The starting design is a 125-residue nanobody set against a DUF3253 domain-containing protein from an unclassified Salinisphaera. It sits on a largely helical surface, held mainly by its CDR2 and CDR3 loops. All structures and outcomes here come from computational prediction, not measurement.

Target sequence: MSRLEDADPIIAAIRRLTGSRGPDRTCCPSEVARRVAADDWRSAMSAVRAAAVTLACRGEIDICRGGLTLDPEAPLRGPIRLRRRGC

Starting nanobody, numbered sequentially along the chain: QVQLVESGGGSVQAGGSLRLSCAASGQISSSMVFGWFRQAPGKEREGVAALMESIGFTYYADSVKGRFTVSLDNAKNTVYLQMNSLKPEDTALYYCAATLPLRGRADRPESYDYWGQGTQVTVSA

Backbone model:
Amino acid sequence: MSRLEDADPIIAAIRRLTGSRGPDRTCCPSEVARRVAADDWRSAMSAVRAAAVTLACRGEIDICRGGLTLDPEAPLRGPIRLRRRGC
Amino acid sequence: QVQLVESGGGSVQAGGSLRLSCAASGQISSSMVFGWFRQAPGKEREGVAALMESIGFTYYADSVKGRFTVSLDNAKNTVYLQMNSLKPEDTALYYCAATLPLRGRADRPESYDYWGQGTQVTVSA
């Protein structure tokens, strides 16, 4: 089943990294950005954050800060972490 | 800074197999996205498959899933498209493409900076 998101490597990278870490560990958005954009990773950060918001709004991941789950529909300011959400 | 040269095209009967090769040279990275595209007469160029090794990403168009496989040989910097169970509707000029970073979707031609010149695949009934 091909979805439009299946062709988006940033979404794929977030799913892969949060999946490998499991629900008890987080990853930082810059880890994703470095995987998809190598030396140009800073330019990918806004796209990574947008993809994370998309996935969090769908319930696939949590966006966290300091152990707290953030509301993905609110403005996200400052450092965040990404974590797989259980079903 | 990246050159792509496709090979392996040809004519086969329906049900047959072909393997396309795309030799890449220049500044190659494991985060580079490689894509295979095809364009049949009277149709627009469409994404067929894509790969980004650094994250284990692959993409296949619905029309080729289960029949085509994209892979990369790092030692040769060569991307392959294995095409099995070929159908007449697979007849097209096939292009290899690459980009770093990928800006957008892997199935869109406008996402890619580098292109090969294409190799013809013809599948007869």

The binder's Met52, Ile55, Phe57 and Leu102 surround the target's Pro9, while Ser31 and Ser54 hydrogen-bond to the backbone of the target's Arg35. In CDR3, Pro101 rests on the target's Ala37, and Ala106 forms a backbone-to-backbone hydrogen bond with the target's Ala7. Each mutant is made from, and compared with, the best design so far, called the incumbent.

## Mutant 1: position 102

Leu102 to Ile, in CDR3, ranks higher and becomes the incumbent. Both side chains lie against the target's Pro9. The binder's Ala106 now touches that proline too, although Ile55 leaves it, and Arg105 gains a hydrogen bond to the backbone of the target's Leu4. Isoleucine branches closer to the backbone, which may seat the loop better.

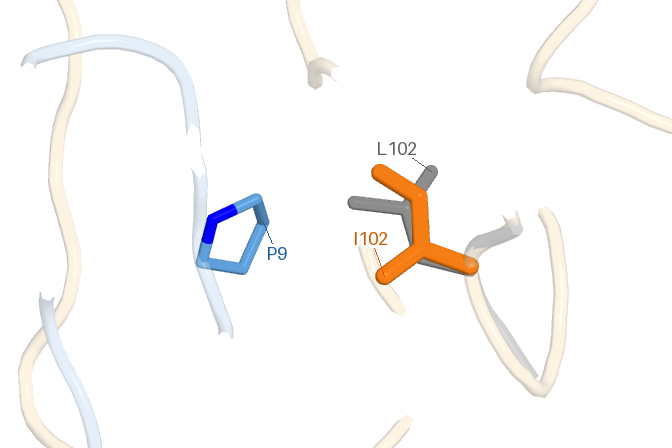
Leu102 to Ile beside the target's Pro9, with the old side chain gray, the new one orange and the target blue. Dashes in these pictures mark polar contacts in a single prediction; the text counts only contacts that most of the models share.

## Mutant 2: position 107

Asp107 to Trp, in CDR3, ranks far lower. Aspartate rests against the target's Ala7, whereas with tryptophan the binder has no reliable predicted placement. The large ring may not fit there.

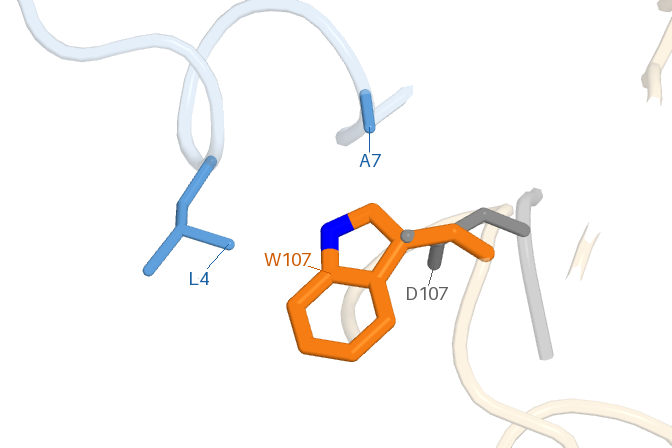
Asp107 to Trp near the target's Leu4 and Ala7.

## Mutant 3: positions 101 and 102

Pro101 to Ile with Ile102 to Leu comes out far behind in the prediction. Ile101 keeps the target's Ala37 and reaches its Asp40, and Leu102 stays on its Pro9. However, the binder's Ser31 loses its hydrogen bond and Ala106 its packing. The pair undoes the earlier gain at 102, so Ile101 cannot be judged alone.

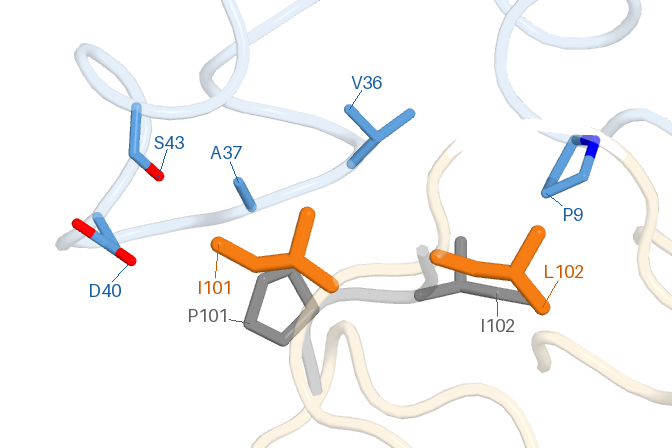
Pro101 to Ile and Ile102 to Leu, with the target's Pro9, Ala37 and Asp40.

## Mutant 4: positions 52 and 101

Met52 to Gln in CDR2, together with Pro101 to Tyr, is predicted to be beneficial and gives a new incumbent. Glutamine trades methionine's packing on the target's Pro9 and Val36 for a hydrogen bond to the Val36 backbone. Tyrosine extends beyond the target's Ala37 to cover Val36 and Ala44 and hydrogen-bond with Ser43. Either change could outweigh the loss of the hydrogen bond from the binder's Ser31.

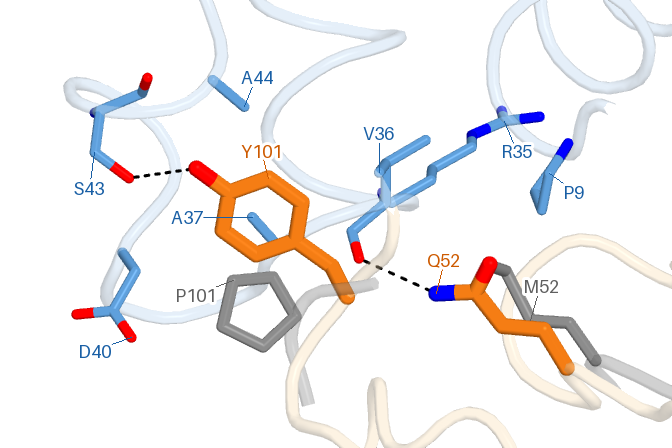
Met52 to Gln and Pro101 to Tyr, with the target's Val36, Ala37, Ser43 and Ala44.

## Mutant 5: position 57

Phe57 to Ala, in CDR2, is expected to hurt badly. The ring covers the target's Ala7, Pro9 and Ala12, and without it the predicted binding arrangement becomes uncertain. Such small target side chains probably need a broad partner to bury them.

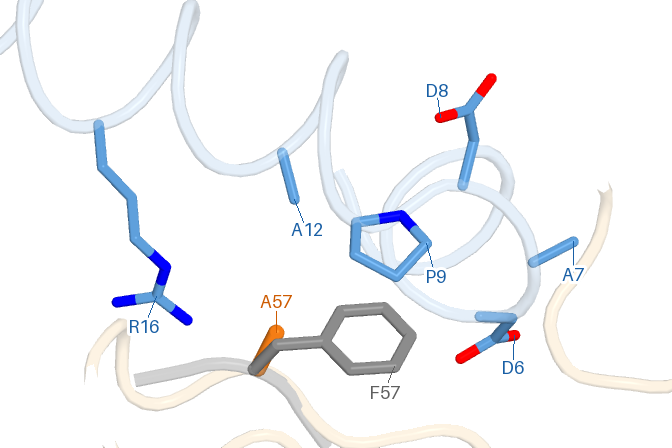
Phe57 to Ala beside the target's Ala7, Pro9 and Ala12.

## Mutant 6: positions 101 and 102

With Tyr101 to Met and Ile102 to Lys, predicted affinity is much lower. Methionine gives up tyrosine's contacts and settles on the target's Pro9, which lysine abandons for a salt bridge with the target's Asp40. The binder's Ser54 also loses its hydrogen bond. An exposed charge pair seems poor compensation for the lost packing.

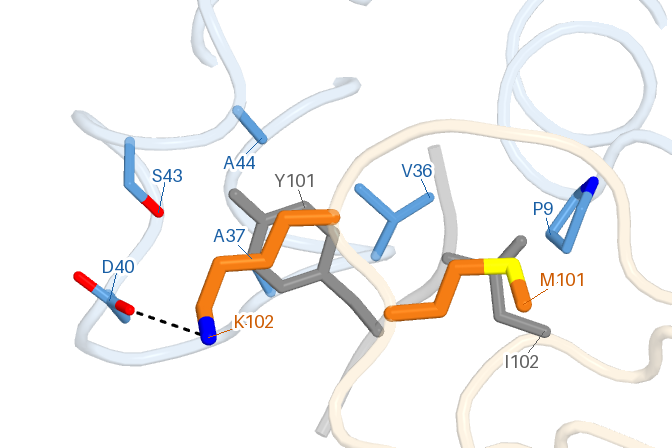
Tyr101 to Met and Ile102 to Lys, with the target's Pro9 and Asp40.

## Mutant 7: positions 101 and 102

Tyr101 to Pro plus Ile102 to Leu ranks far below the incumbent. Proline only grazes the target's Ala37, Asp40 and Ser43, while leucine keeps the target's Pro9. Both starting residues are back but Gln52 remains, so glutamine alone apparently cannot sustain the progress.

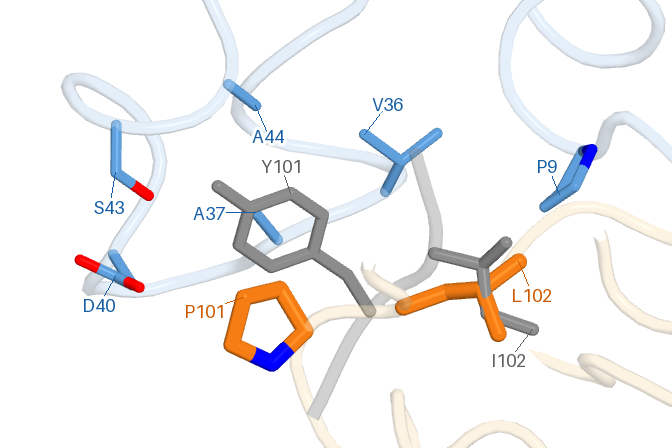
Tyr101 to Pro and Ile102 to Leu, with the target's Pro9, Ala37, Asp40 and Ser43.

## Mutant 8: position 101

Tyr101 to Phe is predicted to be neutral, and tyrosine stays. Phenylalanine loses the hydrogen bonds to the target's Ser43, but still covers its Val36, Ala37 and Ala44 and adds Ile10. This suggests that the ring matters more than the hydroxyl.

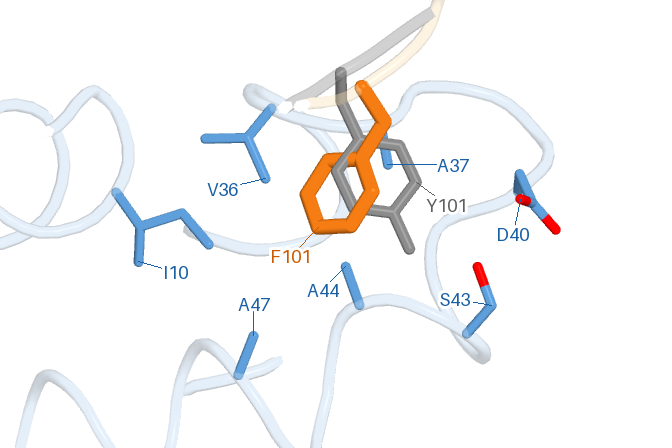
Tyr101 to Phe among the target's Ile10, Val36, Ala37, Ser43 and Ala44.

## Mutant 9: positions 55 and 58

Ile55 to Leu with Thr58 to Tyr, both in CDR2, comes out behind in the prediction. Leucine keeps isoleucine's partners, including the target's Ala13 and Val36. Threonine only brushes the target's Asp6, and tyrosine finds no lasting contact. Apart from Tyr101 losing a hydrogen bond to the target's Ser43, the contacts explain little.

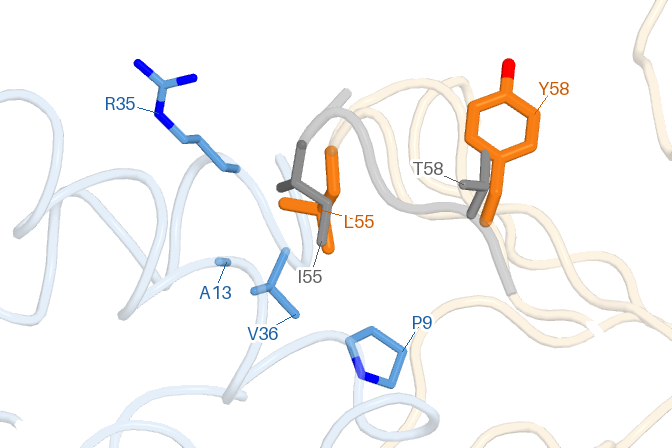
Ile55 to Leu and Thr58 to Tyr, with the target's Pro9, Ala13, Arg35 and Val36.

## Mutant 10: positions 31 and 104

Ser31 to Gly in CDR1, with Gly104 to Pro in CDR3, is predicted to be strongly deleterious. In the incumbent, serine rests on the target's Ala37 and glycine skims its Ala7, Asp8 and Pro9. The mutant cannot be placed with confidence. Glycine loosens a backbone and proline restricts it, so either loop may be disturbed.

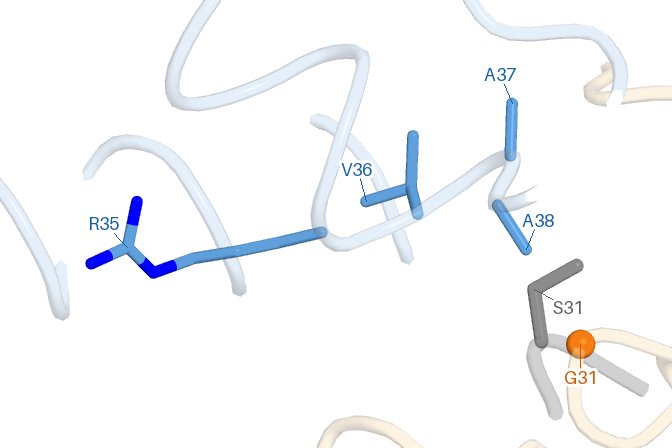
Ser31 to Gly near the target's Arg35 to Ala38.

## Mutant 11: positions 55 and 103

Ile55 to Val with Arg103 to Leu comes out ahead in the prediction and takes over as incumbent. Valine lets go of the target's Pro9 but keeps its Ala13, Arg35 and Val36, along with a backbone hydrogen bond to Arg16. At 103, in CDR3, a hydrogen bond to the backbone of the target's Ser43 gives way to packing on its Ile10 and Ala44. The binder's Tyr101 shifts toward the target's Asp40 and hydrogen-bonds to it. Burying more nonpolar surface may help, though neither change is tested alone.

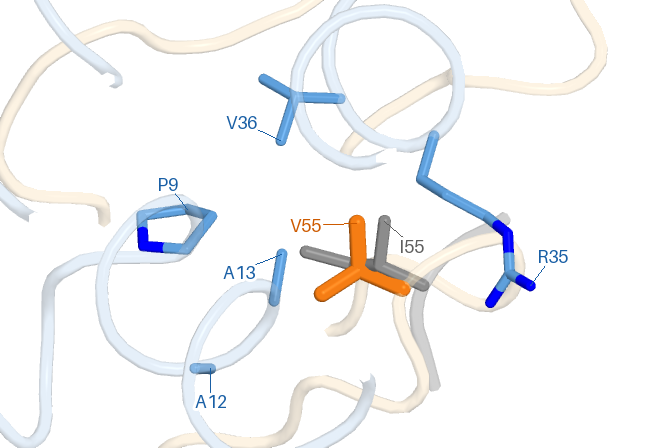
Ile55 to Val beside the target's Pro9, Ala13, Arg35 and Val36.

## Mutant 12: position 52

Gln52 to Met ranks much lower. Methionine touches the target's Val36 but loses the hydrogen bond to its backbone. The binder's Val55 also loses that valine, and Leu103 leaves the target's Ile10. This single change shows that glutamine matters here, probably through its polar amide.

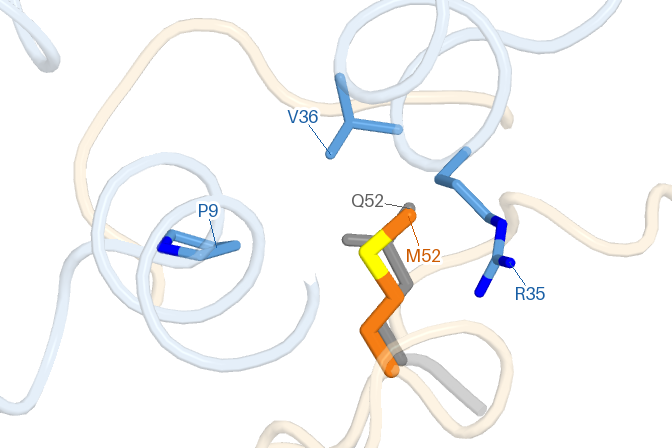
Gln52 to Met near the target's Pro9, Arg35 and Val36.

## Mutant 13: position 100

Leu100 to Arg, in CDR3, ranks about level with the incumbent and is not kept. Neither side chain makes a persistent target contact, which may explain why such different chemistry is tolerated.

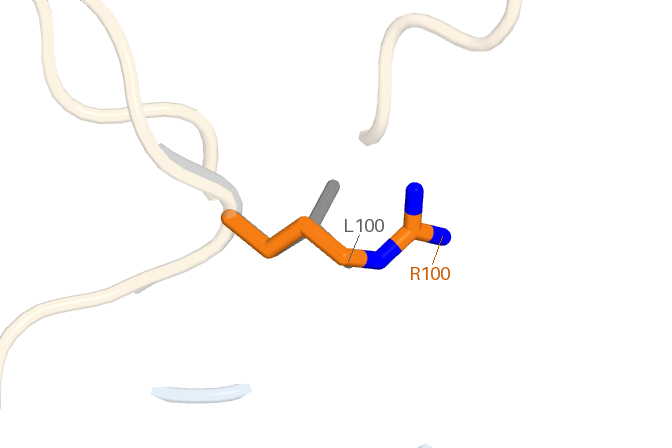
Leu100 to Arg, with no target residue close enough to draw.

## Mutant 14: positions 54 and 101

Ser54 to Pro in CDR2, with Tyr101 to Val, is expected to hurt. Proline cannot donate serine's hydrogen bond to the backbone of the target's Arg35. Valine keeps the target's Ala37 but no longer reaches its Asp40. Either loss could account for the decline.

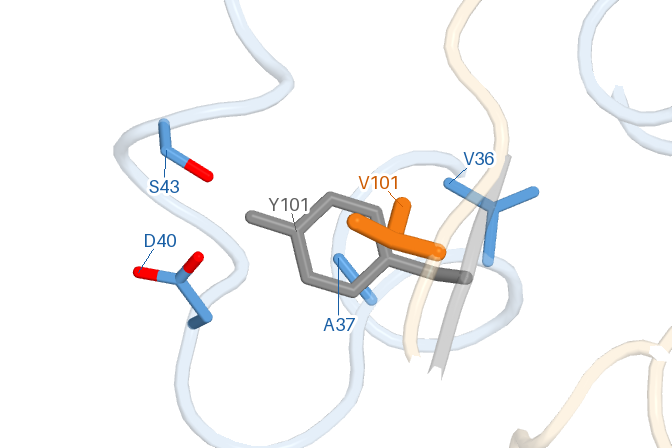
Tyr101 to Val near the target's Ala37 and Asp40.

## Mutant 15: positions 31 and 104

Predicted affinity is lower for Ser31 to Asn with Gly104 to Ser. Asparagine leaves the target's Ala37 to touch Ala38 and hydrogen-bond to the Val36 backbone, while position 104 still only skims the surface. The binder's Ser54 and Val55 both lose their hold on the target's Arg35, so the new bond may come at CDR2's expense.

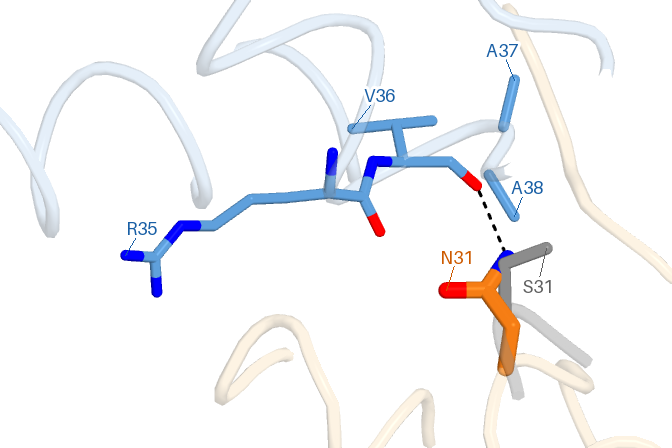
Ser31 to Asn beside the target's Val36, Ala37 and Ala38.

## Mutant 16: positions 100 and 107

Leu100 to Arg with Asp107 to Ser is predicted to be neutral, leaving the incumbent in place. Arginine again stays clear of the target, and serine touches the target's Ala7 more lightly than aspartate does. Given the tryptophan result, size seems to matter more than charge at 107.

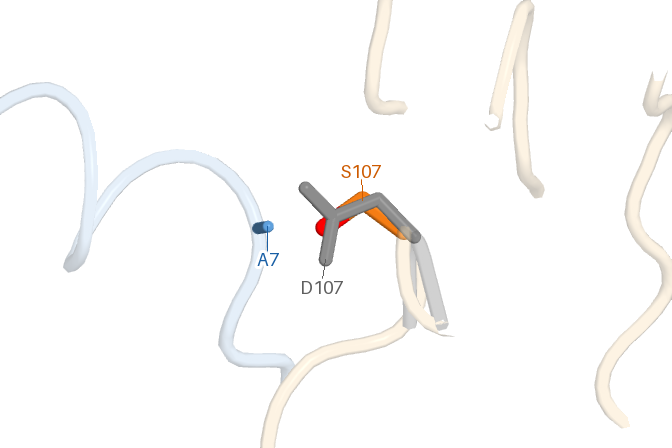
Asp107 to Ser beside the target's Ala7.

## Mutant 17: position 52

Gln52 to Leu is predicted to be deleterious. Like methionine, leucine replaces the hydrogen bond to the target's Val36 with packing, and the binder's Val55 again loses that residue. Both results suggest that this backbone needs a polar partner.

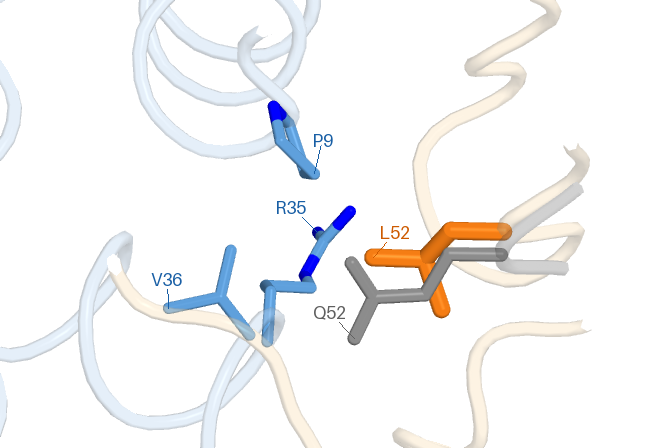
Gln52 to Leu near the target's Pro9, Arg35 and Val36.

## Mutant 18: positions 54 and 106

Ser54 to Thr with Ala106 to Tyr falls far behind in the prediction. Serine's hydrogen bond to the target's Arg35 and alanine's hold on its Ala7 and Pro9 give way to an uncertain placement of the whole binder. Tyrosine may be too bulky where the backbones meet, but threonine could also contribute.

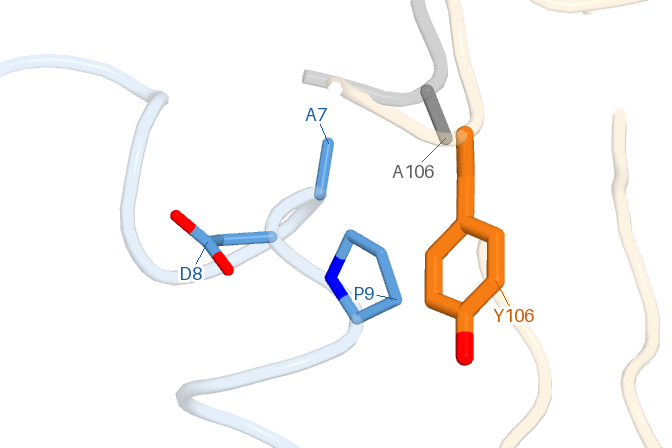
Ala106 to Tyr near the target's Ala7, Asp8 and Pro9.

## What the target wants

The best design is mutant 11, carrying Gln52, Val55, Tyr101, Ile102 and Leu103. It ranks far higher than the start, and its interface is predicted with confidence.

Final sequence: QVQLVESGGGSVQAGGSLRLSCAASGQISSSMVFGWFRQAPGKEREGVAALQESVGFTYYADSVKGRFTVSLDNAKNTVYLQMNSLKPEDTALYYCAATLYILGRADRPESYDYWGQGTQVTVSA

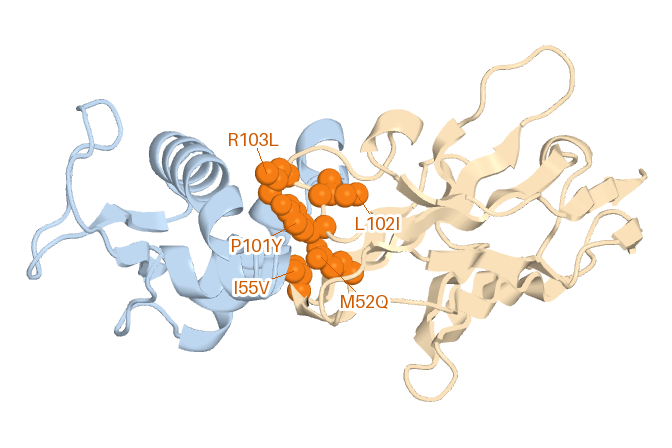
The final complex, with the target pale blue, the binder pale orange and the changed side chains as orange spheres.

The predictions favor nonpolar cover around the target's Pro9, from a ring at binder position 57 and isoleucine rather than leucine at 102. They favor an aromatic residue at 101, over the target's Ala37, and glutamine at 52 to hydrogen-bond with the backbone of the target's Val36. Val55 and Leu103 are supported as a pair, with the leucine covering the target's Ile10 and Ala44. Position 100 tolerates leucine or arginine.

The changes to avoid are shrinking Phe57, putting a nonpolar residue at 52 and adding bulk at 107. Ser31, Ser54, Gly104 and Ala106 are also best left small and unchanged, although the evidence for them comes only from paired changes.